Side-chain replacements in a minibinder against LiuR

The target is the putative transcriptional regulator LiuR from Rhodospirillales.

Target sequence: MPDQQRFYTVTELAEELEVTPRAIRFYEAKGLLTPERAGATRVYTHRDRARLLLILRGKRLGFSLAEIKEFLDLYVVDTSQTEQLRLLRKKVHERLEALEVQRRDLEASVEELKDIERVVVDTLKNKGIDPDAIFDEVPTKGRRPRRAKAAANED

Starting binder sequence: SREEDTKSLLEAFKEFADHYIGKMEAFLKKVEEAKTKEEKEKIKSQARDNFALFEAFGKLFFPDIKDEKEVLEARAKAKSILDKVLANN

The two are predicted to dock like this:
Amino acid sequence: MPDQQRFYTVTELAEELEVTPRAIRFYEAKGLLTPERAGATRVYTHRDRARLLLILRGKRLGFSLAEIKEFLDLYVVDTSQTEQLRLLRKKVHERLEALEVQRRDLEASVEELKDIERVVVDTLKNKGIDPDAIFDEVPTKGRRPRRAKAAANED
Amino acid sequence: SREEDTKSLLEAFKEFADHYIGKMEAFLKKVEEAKTKEEKEKIKSQARDNFALFEAFGKLFFPDIKDEKEVLEARAKAKSILDKVLANN
């Protein structure tokens, strides 16, 4: 039965979940992760990987690390379900209100940038400059349409 | 990878679900042993709250695997036990 326990170093785990090793050590220091030791080296299991995914999920929703720890600890502690429901309602509601503010700010920022882009594009057009050529000439190295097309057309 | 993320999340979900299903099973045993209507109604209220927490935390932490067979089966099992608890008079 080839059911092998996989262990991760902090570097491997950080790379796979696209976080820094420093972030993982910080979560450990805050009590969100409790890796085992192989001698002096910290080793992380699939269970630790899963817990990190849950931490990252909570962060994407905008909860603080303290709030995430509280949620992760809460569902295993012996406290009344009513107290857990009240806490969850309170924290989710607060986060929903904060997210609504962020959504309105984001929408405003998008409209502000669109207005700025319109002014810039109009100005470039008035000078006889193709606005898309400026994007192509920025040193991104992402596009080479004129050279490749000219070579193909010579035949 | 996405497949490895799903595997890790299902392992965490199993521990989470076993915890809440175990509590549901304990409530079923308690309601079967209860002697008074008042005791039974208290147990039923606790079972409803436990199921609500299972659903709420499941949505909070495990939305990316909500359609996986293990998740659907765990939710069905928890609901079945809740229904048995609530049916006890």

All structures and outcomes described here are computed predictions, not laboratory measurements.

The first variant has histidine in place of binder Phe57, which rests against target Leu74 and Leu88. It is predicted to bind more strongly than the starting design and becomes the parent sequence. His57 lies against target Phe71, and binder Leu9, Phe16 and His19 gain contacts with target Leu54, Phe71 and Leu74, respectively. Some contacts with target Tyr75 and one with Phe71 are lost, but the smaller ring may let the neighboring side chains settle better overall.

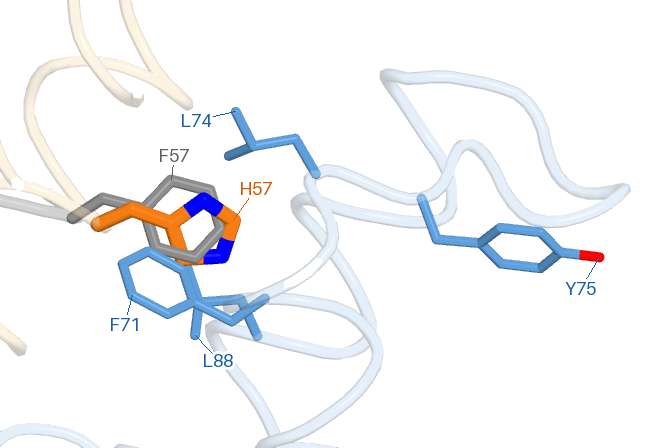
Histidine (orange) in place of binder Phe57 (gray), with target Phe71, Leu74, Tyr75 and Leu88 (blue). Each close-up shows one of several predicted models, with close polar atoms joined by dashes; some don't hold up in repeat predictions, and the text doesn't count them.

The next variant has methionine in place of Phe16, leucine in place of Asp49 and lysine in place of Phe61. Both phenylalanines touch target Phe71, and Phe61 also meets target Leu54 and Gly58. Asp49 contacts target Gln81, Thr82 and Leu85. Together, the replacements greatly hinder predicted binding. No reliable pose emerges, so the cause is uncertain, although burying a lysine charge among nonpolar residues is probably costly.

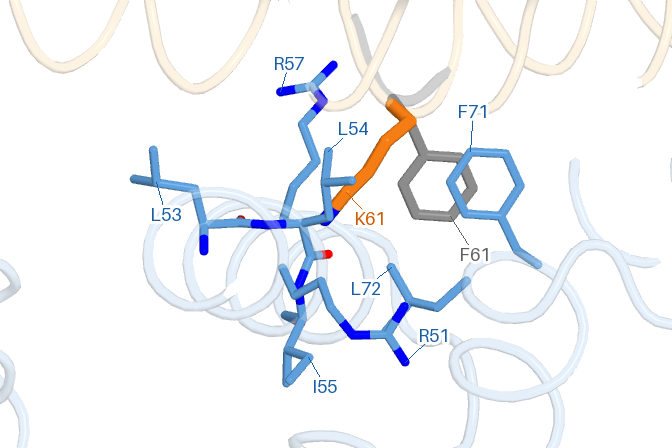
Lysine in place of binder Phe61, overlaid on the parent pose near target Leu54, Phe71 and Leu72.

Valine is tried in place of Glu11, a first-helix residue that only grazes target His46 and Arg47. Binding is expected to increase, and the replacement is carried forward. Val11 sits against target Arg47, and binder Ser8 gains contact with target Arg49. A compact nonpolar group may suit the hydrocarbon stem of Arg47 better than a loosely engaged glutamate.

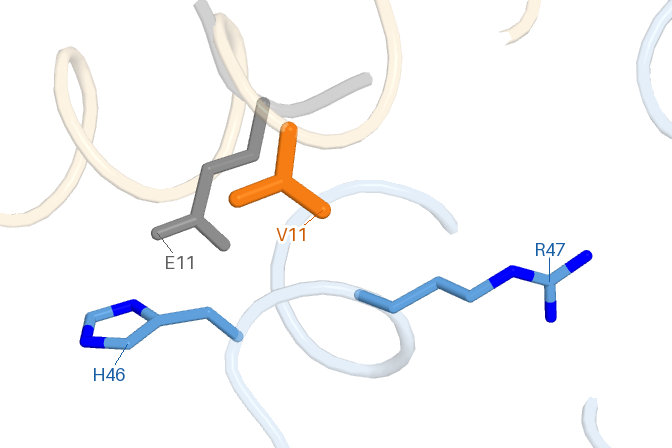
Valine in place of binder Glu11, with target His46 and Arg47.

Another variant combines lysine in place of Gln46, leucine in place of Asn50 and tryptophan in place of Phe61. Gln46 brushes target Gln81, Asn50 hydrogen-bonds to it, and Phe61 covers target Leu54, Gly58 and Phe71. Predicted binding is stronger, and all three replacements enter the parent sequence. Lys46 and Leu50 scarcely reach Gln81, whereas Trp61 keeps the old contacts and adds target Ile68. Fuller coverage of this hydrophobic patch is a plausible reason, but the tryptophan is not tested alone.

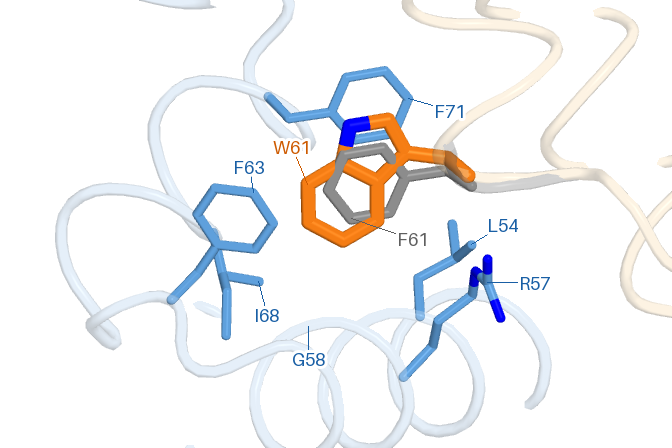
Tryptophan in place of binder Phe61, with target Leu54, Gly58, Ile68 and Phe71.

Glutamine is then restored in place of Lys46, which lies at the fringe of target Gln81. The change is computed to be neutral, and Lys46 stays. Glutamine is equally peripheral, though binder Ser8 gains packing against target His46. Position 46 therefore probably contributes little to the preceding gain.

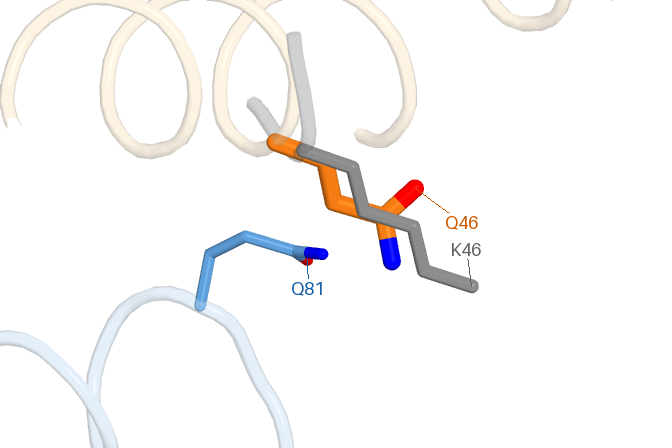
Glutamine in place of binder Lys46, with target Gln81.

The next variant has glutamine in place of His19 and phenylalanine in place of both Leu53 and Leu60. His19 touches target Leu74, Leu53 touches target Gln81, Gln84 and Leu85, and Leu60 touches target Arg57, Leu61 and Phe63. Binding is expected to fall sharply. Phe60 additionally reaches target Leu88 and Val92, but Gln19 makes little contact, Phe53 loses target Gln81, and binder Asp49 disengages. The two bulky rings may displace the binder's second helix.

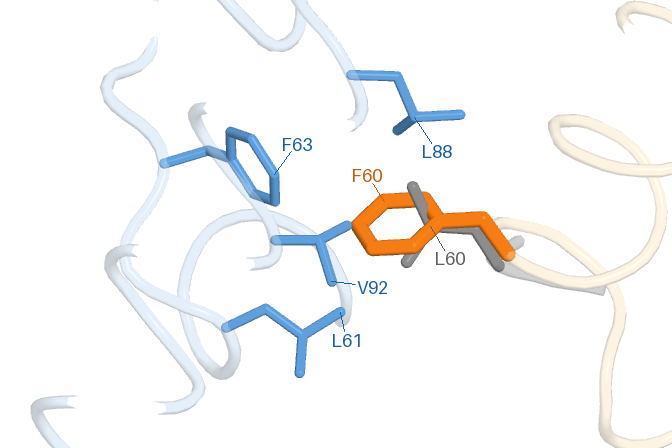
Phenylalanine in place of binder Leu60, with target Leu61, Phe63, Leu88 and Val92.

Asparagine in place of Asp5 is combined with lysine in place of both His19 and His57. Asp5 forms a salt bridge with target Arg49 and touches target Leu53, His19 meets target Leu74, and His57 meets target Phe71 and Leu88. This variant is predicted to bind more weakly than the parent sequence. Asn5 reduces the salt bridge to a hydrogen bond, Lys19 shifts to target Tyr75, and Lys57 trades its packing for a hydrogen bond to target Gln84. Lost charge pairing and lost ring packing could both contribute.

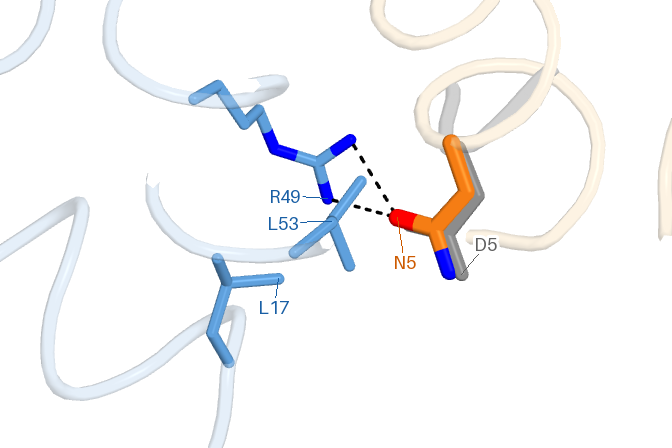
Asparagine in place of binder Asp5, with target Leu17, Arg49 and Leu53.

A first-helix variant has arginine in place of Ser8, serine in place of Val11 and tyrosine in place of Lys14. Ser8 hydrogen-bonds to target His46 and Arg49 and lies against target Ala50. Val11 and Lys14 touch target Met1, and Val11 also meets target Arg47. The combination severely hinders modelled binding. Arg8 loses the hydrogen bond to Arg49, the other two new residues make no lasting contact, and binder Glu4 and Lys7 lose some interactions. Crowding at position 8 may compound the lost packing.

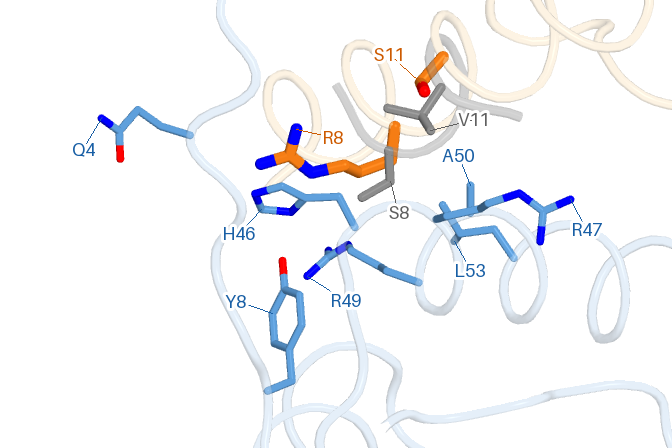
Arginine in place of binder Ser8 and serine in place of Val11, with target His46, Arg47, Arg49 and Ala50.

Next come glutamine in place of Glu4, histidine in place of Lys7 and tyrosine in place of His57. Glu4 and Lys7 form salt bridges with target Arg6 and Asp3, respectively, Glu4 also hydrogen-bonds to target Tyr8, and His57 touches target Phe71 and Leu88. Binding is expected to decrease. Gln4 keeps only a backbone hydrogen bond to target Arg49, His7 touches only target His46, and Tyr57 retains its predecessor's partners. The missing polar interactions may be responsible, though the larger ring at 57 could also matter.

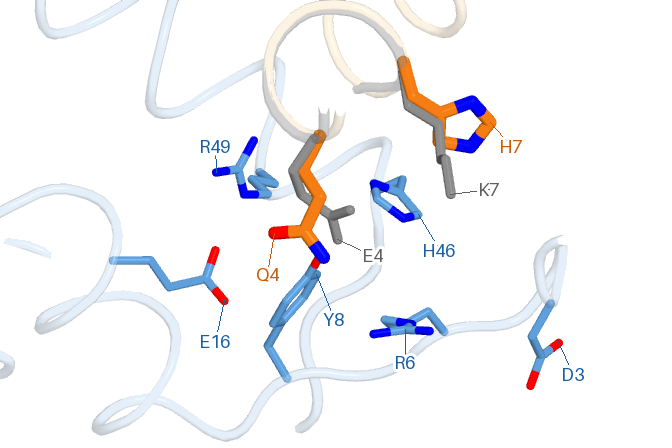
Glutamine in place of binder Glu4 and histidine in place of Lys7, with target Asp3, Arg6, Tyr8, His46 and Arg49.

Another variant has tryptophan in place of Ser8, methionine in place of Leu10 and isoleucine in place of Lys23. Ser8 sits among target His46, Arg49 and Ala50, Leu10 skims target Met1, and Lys23 forms a salt bridge with target Asp78. Predicted binding is far weaker than that of the parent sequence. Trp8 lies against target Gln4 and His46 without the serine's hydrogen bonds, Met10 has no stable partner, and Ile23 touches target Val76 with no salt bridge. Binder Glu4 also loses hydrogen bonds, again suggesting that bulk at position 8 disturbs its neighbors.

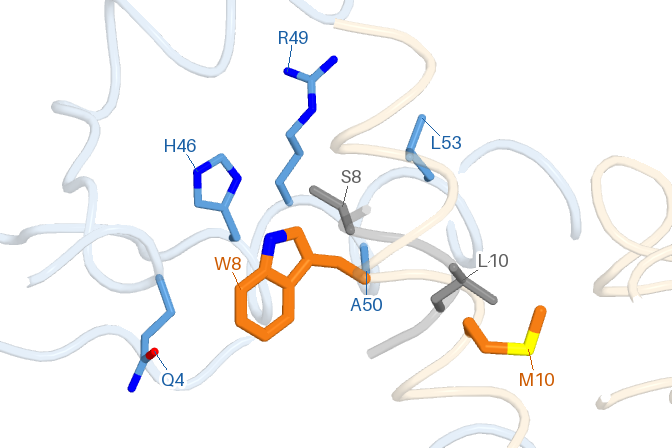
Tryptophan in place of binder Ser8 and methionine in place of Leu10, with target Gln4, His46, Arg49 and Ala50.

Aspartate in place of Ser1 is combined with glutamine in place of Phe27 and methionine in place of Trp61. Ser1 and Phe27 just reach target Arg49 and Gln81, respectively, while Trp61 spans target Leu54, Gly58, Ile68 and Phe71. The set is computed to hinder binding greatly. Asp1 remains marginal and Gln27 has no steady contact. Met61 gains target Leu72 but loses Gly58 and Ile68, and binder Phe16 and Phe62 leave target Phe71. The flexible methionine may support this aromatic cluster poorly, although removing Phe27 might also unsettle the binder's fold.

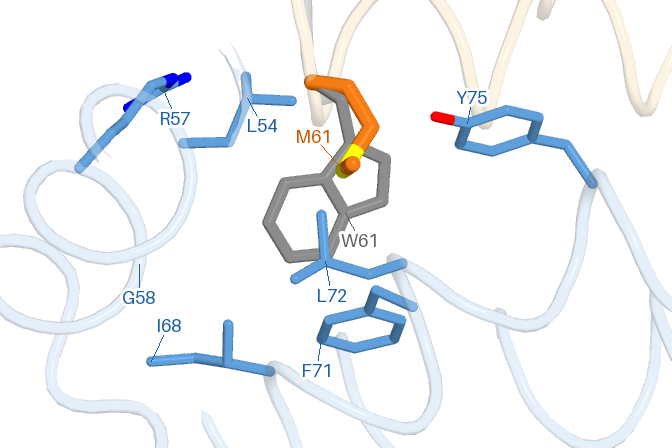
Methionine in place of binder Trp61, with target Leu54, Gly58, Ile68, Phe71 and Leu72.

Proline is tried in place of Asp49, which touches target Gln81 and Leu85 and hydrogen-bonds to target Thr82. Binding is expected to stay level, and Asp49 is retained. Pro49 keeps only the Gln81 contact, suggesting that the other two interactions add little.

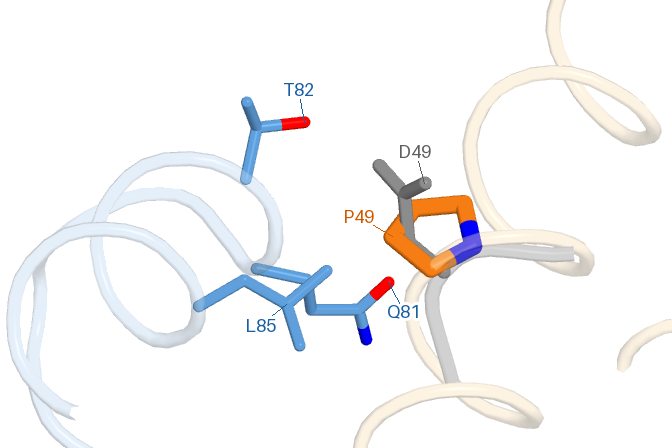
Proline in place of binder Asp49, with target Gln81, Thr82 and Leu85.

The next variant has leucine in place of Ala12, which makes only glancing contact with target Ala50 and Leu54. Predicted binding is on par with the parent sequence, which stays unchanged. Leu12 presses against target Ala50, Arg51 and Leu54, but binder Leu9 loses its contact with Leu54, so the gain and loss may cancel.

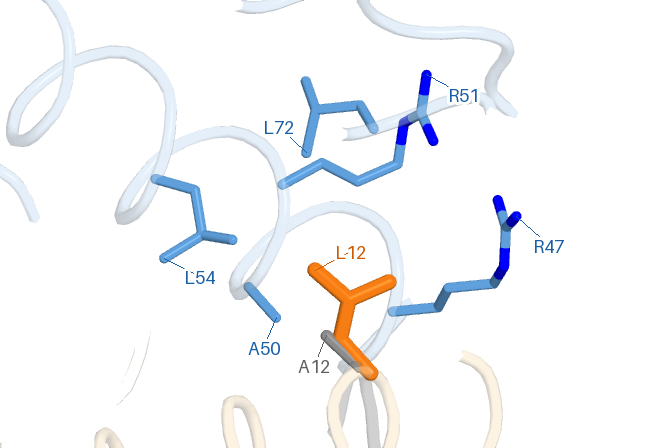
Leucine in place of binder Ala12, with target Ala50, Arg51 and Leu54.

Phenylalanine is tested in place of His19, which leans on target Leu74. The replacement is modelled as neutral and is not adopted. Phe19 keeps that contact and adds target Val76, so either ring appears adequate against this loop.

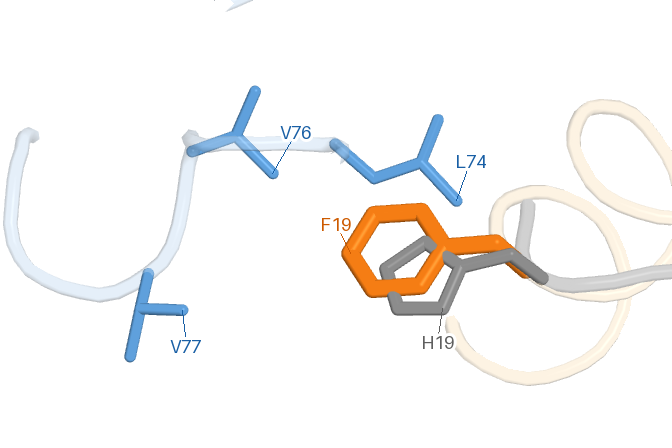
Phenylalanine in place of binder His19, with target Leu74, Val76 and Val77.

Aspartate is tried in place of Phe62, a loop residue resting on target Leu54 and Phe71. Binding is expected to drop steeply. Asp62 finds no stable partner, binder His57 loses target Leu88, and binder Ser8 loses its hydrogen bond to target Arg49. A short, charged side chain presumably cannot cover the nonpolar surface that the ring buries.

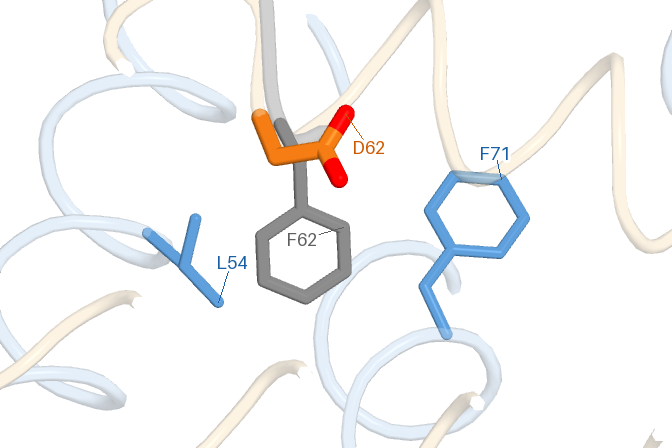
Aspartate in place of binder Phe62, with target Leu54 and Phe71.

Histidine in place of Lys7, which pairs with target Asp3 and touches target His46, is now tested alone. Predicted binding is about equal to that of the parent sequence, and Lys7 stays. His7 lies against target Gln4 and His46, and binder Glu4 gains packing against target Tyr8. The Asp3 salt bridge thus seems dispensable, which points to Gln4, Tyr57 or a combined effect in the earlier binder variant containing His7.

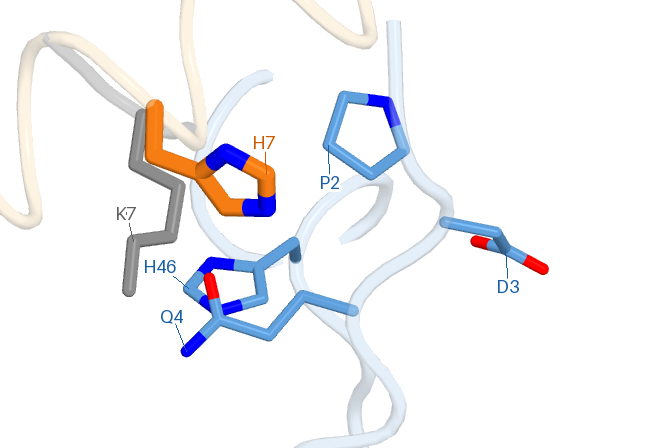
Histidine in place of binder Lys7, with target Asp3, Gln4 and His46.

Histidine is also tried in place of Ser8, the hydrogen-bonding partner of target His46 and Arg49. This replacement greatly hinders predicted binding. His8 keeps the serine's contacts, but binder Glu4 loses its hydrogen bonds to target Tyr8 and Arg49 and its packing against His46. Every variant with a larger residue at position 8 disturbs Glu4, which suggests that space here is limited.

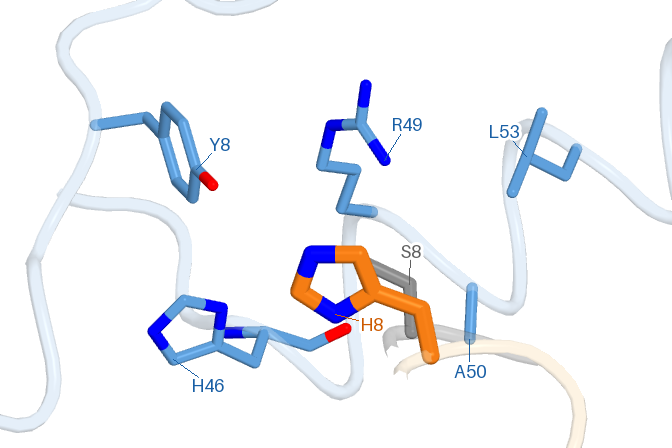
Histidine in place of binder Ser8, with target Tyr8, His46, Arg49 and Ala50.

The best design carries Val11, Lys46, Leu50, His57 and Trp61. It is predicted to bind far better than the starting design, and its interface is modelled with confidence.

Final binder sequence: SREEDTKSLLVAFKEFADHYIGKMEAFLKKVEEAKTKEEKEKIKSKARDLFALFEAHGKLWFPDIKDEKEVLEARAKAKSILDKVLANN

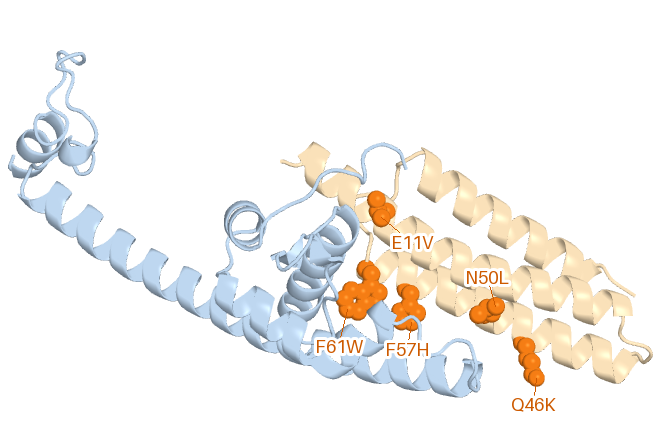
The final complex, with the target in pale blue, the binder in pale orange and side chains that differ from the start as orange spheres.

The predictions favor a binder that engages two regions of LiuR. The hydrophobic surface formed by target Leu54, Ile68, Phe71, Leu74 and Leu88 is met by rings at binder positions 16, 19, 57, 61 and 62. Histidine is preferred to phenylalanine at 57, either serves at 19, and phenylalanine is strongly preferred to aspartate at 62. Tryptophan appears to suit 61, although that evidence comes from combined replacements. The polar region around target Arg6, His46, Arg47 and Arg49 favors a small hydrogen-bonding residue at binder position 8, valine over glutamate at 11, and probably acidic residues at 4 and 5.

Binder positions 7, 12, 46 and 49 tolerate the single replacements tried, and added contacts do not necessarily improve predicted binding. The predictions argue most clearly against bulk at position 8 and aspartate at 62, and more tentatively against lysine at 57 or 61, methionine at 61, and enlarging the leucines at 53 and 60 together.